A glycine, flanked by a glutamine and a phenylalanine, marks the middle of a helical site on the target, a signal transduction histidine kinase dimerisation/phosphoacceptor domain-containing protein from Ferrovum. The binder is a 119-residue nanobody, and numbering runs sequentially along each chain. Every structure and binding effect described here is predicted by computation rather than measured.

Target sequence: MMPESQLTSSLDHELRTPLAAIQGFVALLQEGGGSASEEREYLLLIARSAQRLQTLLDQHRVFLRQIRTEVD

Starting nanobody: EVQLVESGGGLVQPGGSLRLSCAASGFDFDYEDMSWVRQAPGKGLEWVATIYSDDGATDYVDSVKGRFTISRDNAKKSLYLQMNSLRAEDTAVYYCAKFGPAVLKSGYRGQGTLVTVSS

A model of the two together, with the target as the first chain:
Amino acid sequence: MMPESQLTSSLDHELRTPLAAIQGFVALLQEGGGSASEEREYLLLIARSAQRLQTLLDQHRVFLRQIRTEVD
Amino acid sequence: EVQLVESGGGLVQPGGSLRLSCAASGFDFDYEDMSWVRQAPGKGLEWVATIYSDDGATDYVDSVKGRFTISRDNAKKSLYLQMNSLRAEDTAVYYCAKFGPAVLKSGYRGQGTLVTVSS
Repeated sequence: MMPESQLTSSLDHELRTPLAAIQGFVALLQEGGGSASEEREYLLLIARSAQRLQTLLDQHRVFLRQIRTEVD
Repeated sequence: EVQLVESGGGLVQPGGSLRLSCAASGFDFDYEDMSWVRQAPGKGLEWVATIYSDDGATDYVDSVKGRFTISRDNAKKSLYLQMNSLRAEDTAVYYCAKFGPAVLKSGYRGQGTLVTVSS
């Protein structure tokens, strides 16, 4: 039996976007050259993206528990 | 090969408008977060806006909020930036870029289109 590639792709897509956002704003901070207000703004956007990732992970944890309960 | 080709730049007066376009090829555009970055003369690259592939959400640097609108057309593999109420400080070369850990690397952005805002 092969893994459900469509389900894996959908979960991967949902989790990948906030991670990529965090990495992109970190990359902007690492390049430097921005004003203090620009750097503060990037930090706020990182924080928001981390919260979005946490929310998605929490939603998927609930989904995964439901699958395991039905298998048992 | 990844290709990003920007167009639509030009000379415009303060308060004017321009619409930038970016044609993308060589990667799965529909699943990539996309951004505009700009470089003013003698300055470093500045992030301007991002549009996320997941839900079409957008982020803007504060200095352009309410004036600029990022959008995408996945069927045409194209990214756009509508720039309204342009100011002299918006003068820069504008680059279309993939957004992510390599956002400022040259392999992940186009060659740029010059926008000059001057009286």

In the starting model, nanobody framework residue Trp47 lies against target Phe25, Leu28, Tyr42 and Leu45, while Phe99 of the CDR3 loop covers target Ala21, Gly24 and Phe25. Each variant is made from, and compared with, the best design so far, termed the incumbent. All substitutions are in the nanobody.

D33V replaces a CDR1 aspartate that only grazes target Thr17 and Ala20. The predicted effect is favorable for binding, and the variant becomes the incumbent. Val33 packs against both residues, probably because a small nonpolar side chain suits their methyl groups better than a carboxylate does. Nanobody Tyr52 and Ser53 also gain hydrogen bonds to target Arg48 and Thr17, respectively.

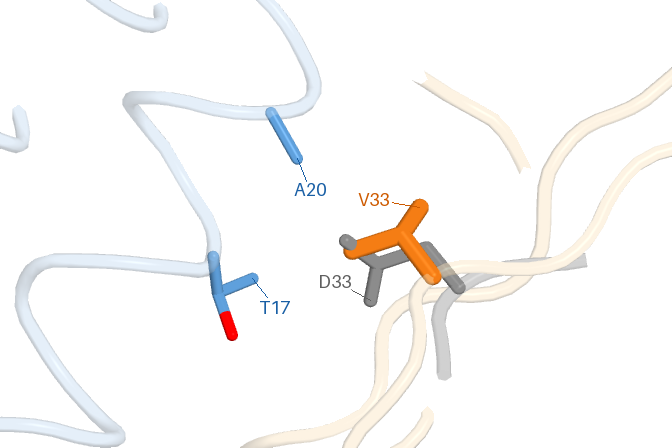
D33V, with the old side chain in gray, the new one in orange, and target Thr17 and Ala20 in blue. The close-ups each come from a single predicted structure, whose polar contacts are dashed; a bond that most other predictions lack is treated as absent in the text.

D54S/D59W/G100K alters two loops. In CDR2, Asp54 rests on target His13 and Thr17, and Asp59 forms a salt bridge with target Arg48; in CDR3, Gly100 skims target Ala20, Gln23, Gly24 and Ala27. The computed outcome is strongly negative for binding. No reliable pose emerges, so although the lost charge pair and added bulk are plausible causes, no single substitution can be blamed.

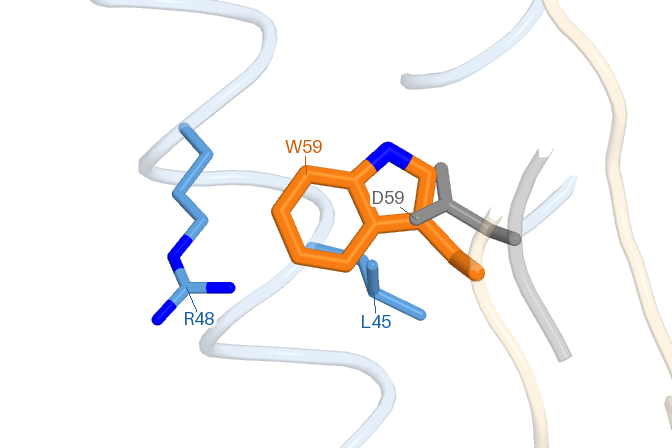
D59W beside target Leu45 and Arg48.

S53E exchanges the CDR2 serine that hydrogen-bonds to target Thr17. Modelled in complex, the variant seems no different as a binder and is not retained. Glu53 only brushes target His13 and Thr17, suggesting that the hydrogen bond is dispensable.

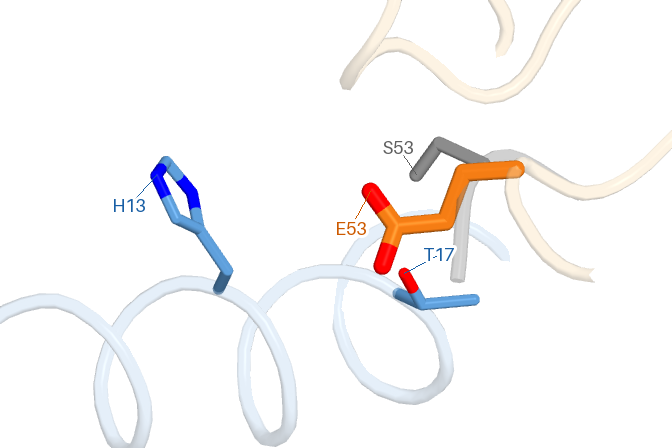
S53E beside target His13 and Thr17.

A102G removes the methyl group of a CDR3 residue with no persistent target contact. It is predicted to leave complex formation essentially unaffected, and Ala102 stays. The glycine makes no lasting contact either, consistent with a position outside the interface.

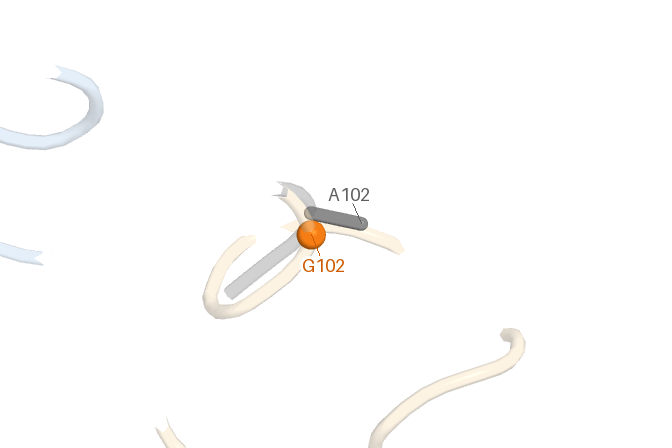
A102G, with no target residue near enough to show.

Y31L replaces the CDR1 tyrosine that lies against target His13. The computed consequence for complex formation is no appreciable difference, and the incumbent stands. Leu31 packs against the same histidine, so this contact apparently does not need an aromatic ring.

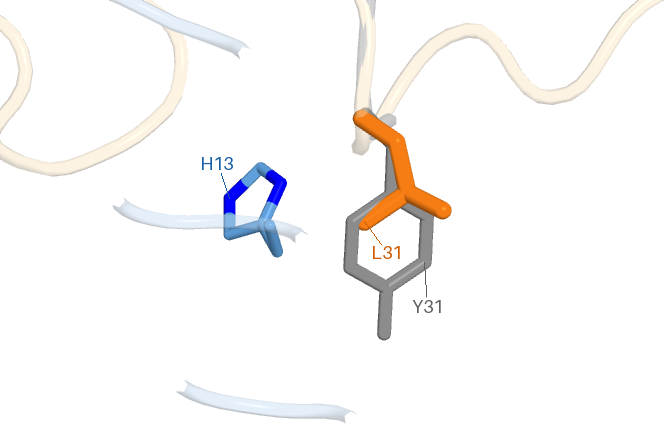
Y31L beside target His13.

S53P/V103I/S106L changes CDR2 Ser53, hydrogen-bonded to target Thr17, and two CDR3 residues: Val103, which lightly touches target Gly24, Ala27 and Leu28, and Ser106, which has no stable contact. Against the incumbent, the variant is predicted to win on binding, and all three substitutions are carried forward. Pro53 rests on target His13 and Thr17, Ile103 meets target Gln23, and Leu106 packs against target Ala27 with a backbone hydrogen bond to target Glu31.

Contacts also change elsewhere. Target Glu31 gains packing from nanobody Leu45 and a salt bridge from nanobody Arg109, and a backbone hydrogen bond links nanobody Trp47 to target Tyr42. Nanobody Tyr52 and Phe99 both lose their packing on target Ala21. Added nonpolar contact along the helix plausibly helps, but the individual contributions are not separated.

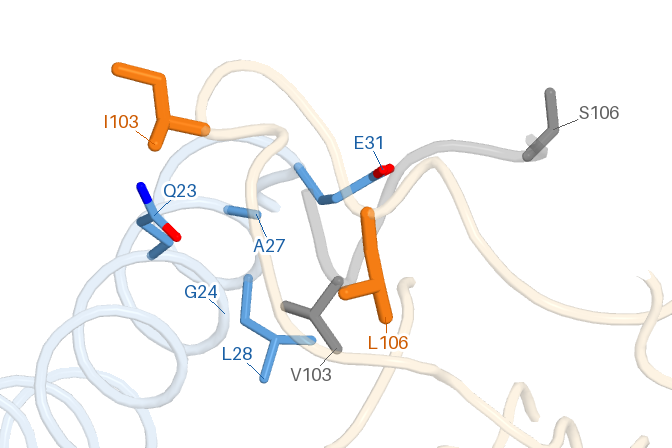
V103I/S106L with target Gln23, Gly24, Ala27, Leu28 and Glu31, the earlier nanobody superimposed on the new pose.

V33G deletes the CDR1 side chain that packs against target Thr17 and Ala20. The predicted effect is highly unfavorable for binding, and Val33 is kept. Gly33 holds no steady contact, the pose shifts, and the hydrogen bonds to target Tyr42 and Arg48 disappear. Together with D33V, this suggests that valine supplies useful packing, beyond simply removing a charge.

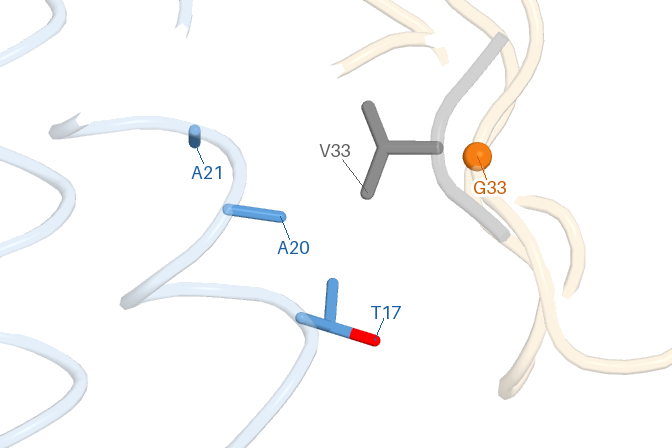
V33G beside target Thr17, Ala20 and Ala21.

L104Y replaces a CDR3 leucine that now only grazes target Gln30. The computed outcome is positive for binding, and the variant becomes the incumbent. Tyr104 makes only glancing contact with target Ala27, Gln30 and Glu31, so the contacts do not explain the gain.

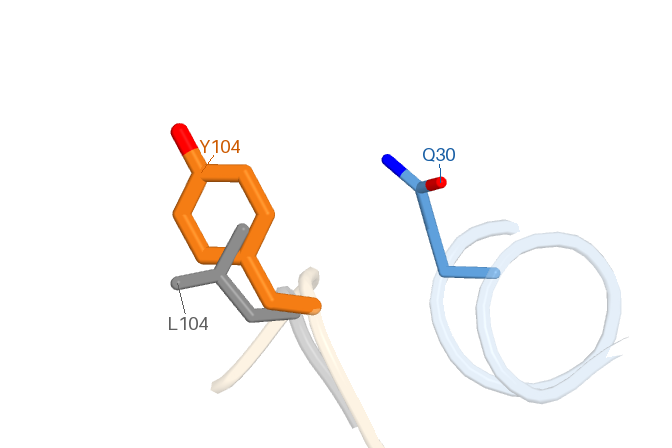
L104Y beside target Gln30.

L106R puts a long, positive side chain in place of the CDR3 leucine that packs against target Ala27 and has a backbone hydrogen bond to target Glu31. The modelled variant appears to be a much weaker binder and is discarded. Arg106 keeps neither contact, and nanobody Leu45 and Ile103 lose their packing on target Glu31 and Gln23, respectively. A charged group is probably a poor match for the alanine surface, even with a glutamate nearby.

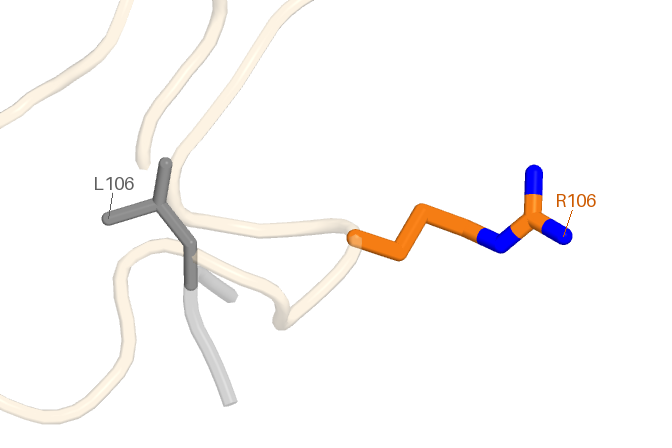
L106R, with the earlier nanobody superimposed on the new pose and no target residue near enough to show.

Y52R/Y104D/L106W replaces CDR2 Tyr52, hydrogen-bonded to target Arg48, along with CDR3 Tyr104, loosely touching target Ala27, Gln30 and Glu31, and CDR3 Leu106, seated at target Ala27 and Glu31. The combination is predicted to strongly disfavor complex formation and is not adopted. Nanobody Arg52 packs against target Thr17 but lies near the like charge of the target's own Arg52. Asp104 has no lasting contact, while Trp106 lies on target Ala27 and Leu28. Repulsion and the lost hydrogen bonds may outweigh that packing, though no cause is isolated.

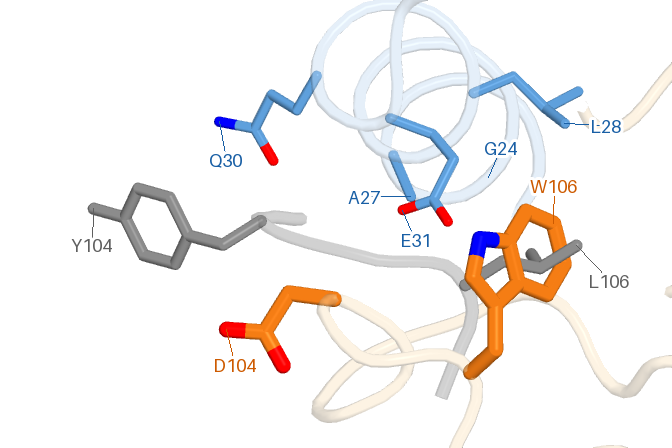
Y104D/L106W beside target Gly24, Ala27, Leu28, Gln30 and Glu31.

L106T places a shorter, polar residue where the leucine meets target Ala27 and Glu31. The computed consequence for complex formation is a loss, and Leu106 remains. Thr106 makes no persistent contact, perhaps for lack of nonpolar reach, and nanobody Ile103 again loses its packing on target Gln23.

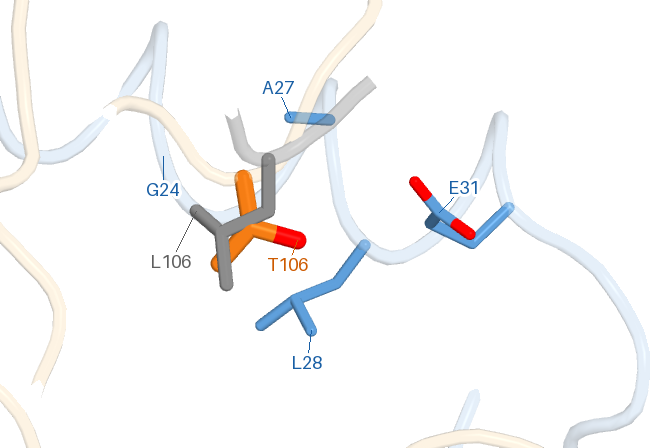
L106T beside target Gly24, Ala27, Leu28 and Glu31.

Y31D introduces an acid where the CDR1 tyrosine rests on target His13. The variant is predicted to tie with the incumbent on binding, and Tyr31 stays. Asp31 still packs against the histidine. With aromatic, aliphatic and acidic residues faring alike, this position appears permissive.

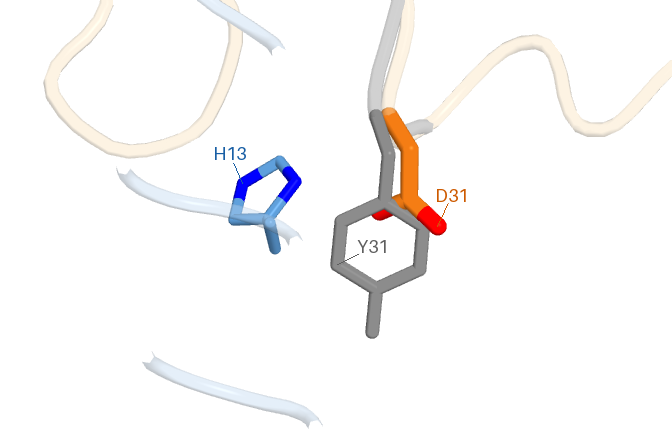
Y31D beside target His13.

G100D adds a charged side chain where CDR3 skims target Ala20, Gln23 and Gly24. The predicted effect is highly unfavorable for binding, and the incumbent stands. Asp100 finds no stable partner, nanobody Ile103 stops packing against target Gln23, and nanobody Leu106 loses its hydrogen bond to target Glu31. The loop may pass too close to the helix to accommodate the aspartate.

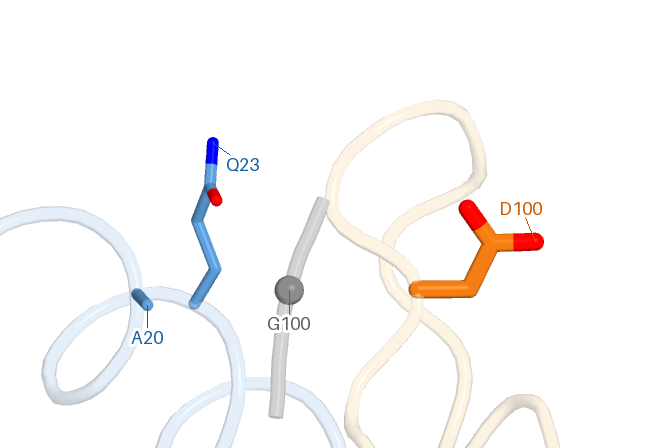
G100D beside target Ala20 and Gln23.

Y52Q/P101S/L106H changes the CDR2 tyrosine bonded to target Arg48, a CDR3 proline that grazes target Gln23, and the CDR3 leucine at target Ala27 and Glu31. The computed outcome is strongly negative for binding, and none is kept. Gln52 and Ser101 merely brush target Thr17 and Gln23, respectively, while His106 packs against and hydrogen-bonds to target Glu31. That polar contact apparently does not compensate for those lost at target Arg48 and Ala27, although each substitution's share is unknown.

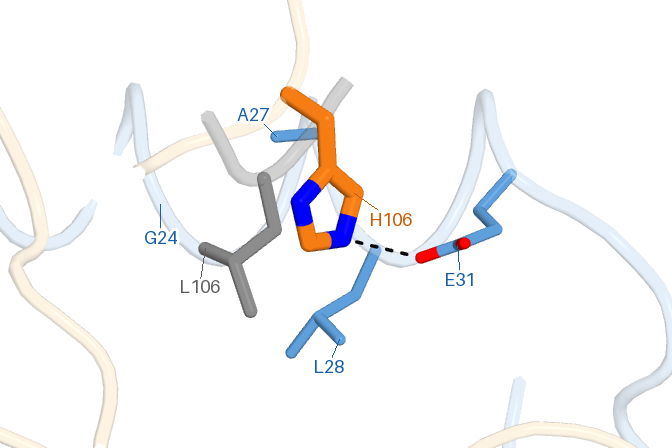
L106H beside target Gly24, Ala27, Leu28 and Glu31.

P53H replaces the CDR2 proline that rests on target Thr17. Modelled in complex, the variant seems a weaker binder, so Pro53 is retained. His53 scarcely reaches the threonine, which nanobody Tyr52 now packs against, and nanobody Ile103 loses its hold on target Gln23. Proline's compact ring or constrained backbone may fit this spot better.

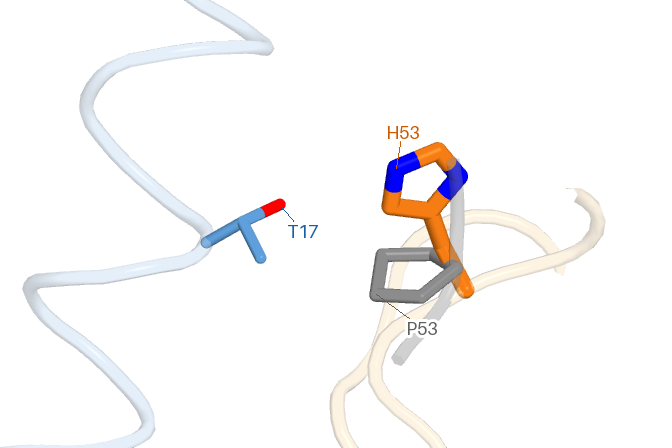
P53H beside target Thr17.

D59I exchanges the CDR2 aspartate salt-bridged to target Arg48 for a branched nonpolar residue. The computed consequence for complex formation is a large loss, and the variant is dropped. The nanobody can no longer be placed with confidence, as with the earlier variant containing D59W. This suggests that the aspartate helps anchor the complex.

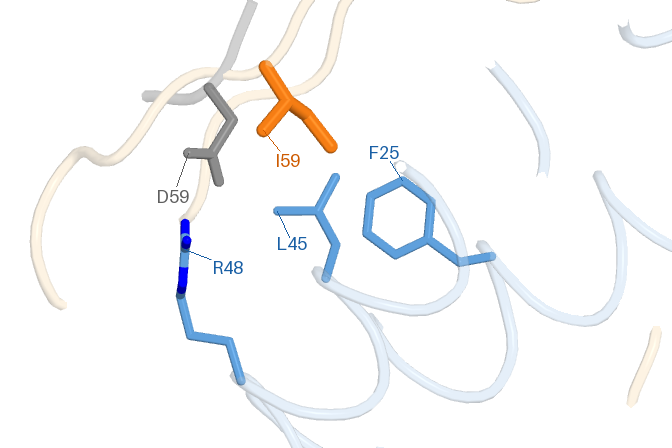
D59I beside target Phe25, Leu45 and Arg48.

D59R reverses the charge of the same partner of target Arg48. Against the incumbent, it is predicted to lose on binding, and Asp59 stays. Arg59 brings a positive charge close to the target arginine, which also loses its hydrogen bond with nanobody Tyr52. Repulsion probably contributes, but charge alone does not explain why the penalty is milder than with isoleucine.

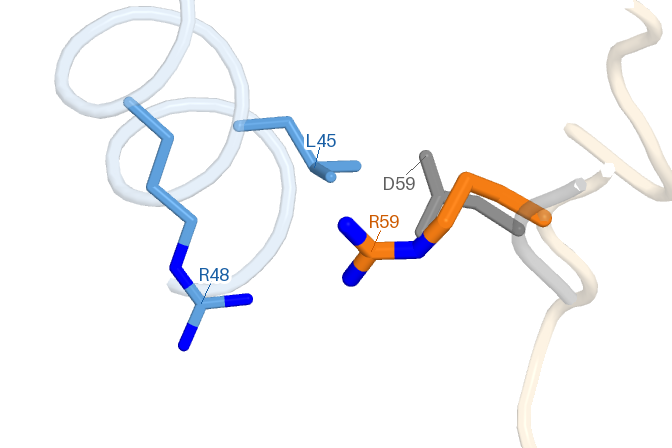
D59R beside target Leu45 and Arg48.

G100A adds a methyl group to the CDR3 glycine that lightly touches target Ala20, Gln23 and Gly24. It is predicted to strongly disfavor complex formation and is rejected. Ala100 packs against target Ala20, but nanobody Ile103 no longer packs against target Gln23. Because both alanine and aspartate are costly, the loop probably depends on glycine's small size or backbone freedom.

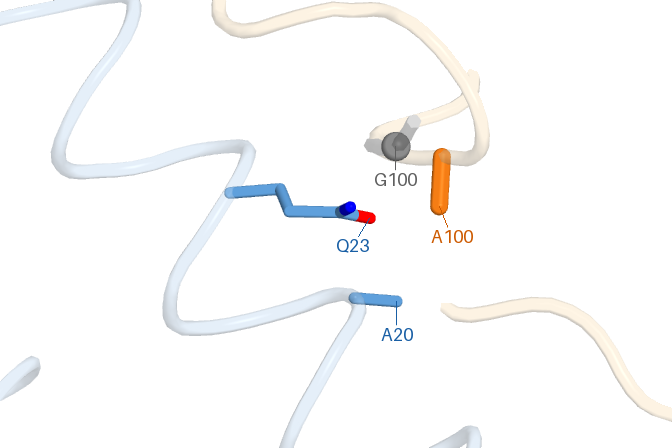
G100A beside target Ala20 and Gln23.

L106D substitutes an acid for the CDR3 leucine at target Ala27 and Glu31. The predicted effect is highly unfavorable for binding, and the incumbent is unchanged. Asp106 has no steady contact, and nanobody Leu45 and Ile103 lose the same packing as with L106R. Similar results from opposite charges point to the loss of nonpolar contact as the likely cause.

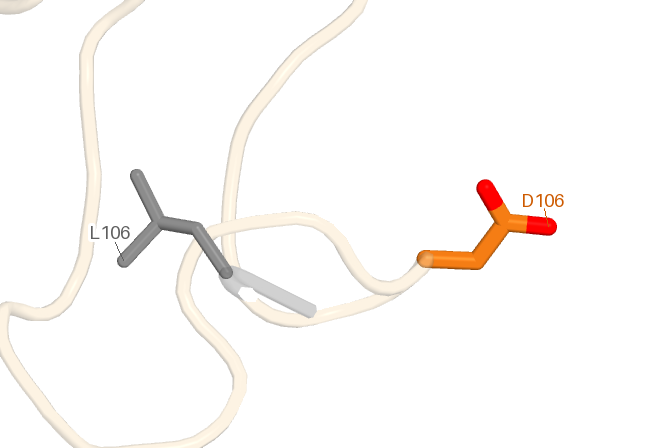
L106D, with the earlier nanobody superimposed on the new pose and no target residue near enough to show.

The best design overall is D33V/S53P/V103I/L104Y/S106L. It is predicted to bind far better than the starting nanobody, and its interface is modelled with confidence.

Final nanobody: EVQLVESGGGLVQPGGSLRLSCAASGFDFDYEVMSWVRQAPGKGLEWVATIYPDDGATDYVDSVKGRFTISRDNAKKSLYLQMNSLRAEDTAVYYCAKFGPAIYKLGYRGQGTLVTVSS

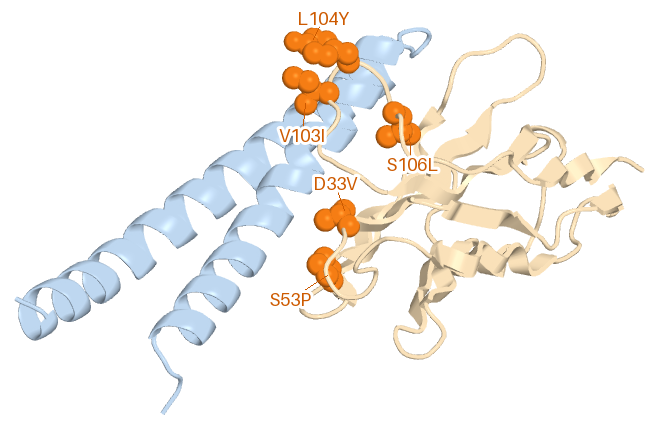
The whole final complex, with the target in pale blue, the nanobody in pale orange, and side chains that differ from the start as orange spheres.

For this target, the predictions favor nonpolar packing along the helical surface, supported by polar contacts at target Arg48. Nanobody Trp47 and Phe99 cover the patch around target Phe25 and Leu28, although neither is varied. The models prefer a compact nonpolar valine at nanobody position 33, against target Thr17 and Ala20; leucine at 106, against target Ala27; glycine at 100; and aspartate at 59, joining nanobody Tyr52 at target Arg48. Nanobody Pro53 fares better than histidine, Tyr104 helps for unclear reasons, and Ile103 contacts target Gln23 but is never tested alone. Nanobody positions 31 and 102 tolerate the substitutions tried. The predictions argue against removing the side chain at 33, adding one at 100, placing a nonpolar or positive residue at 59, or placing a charged or small polar residue at 106.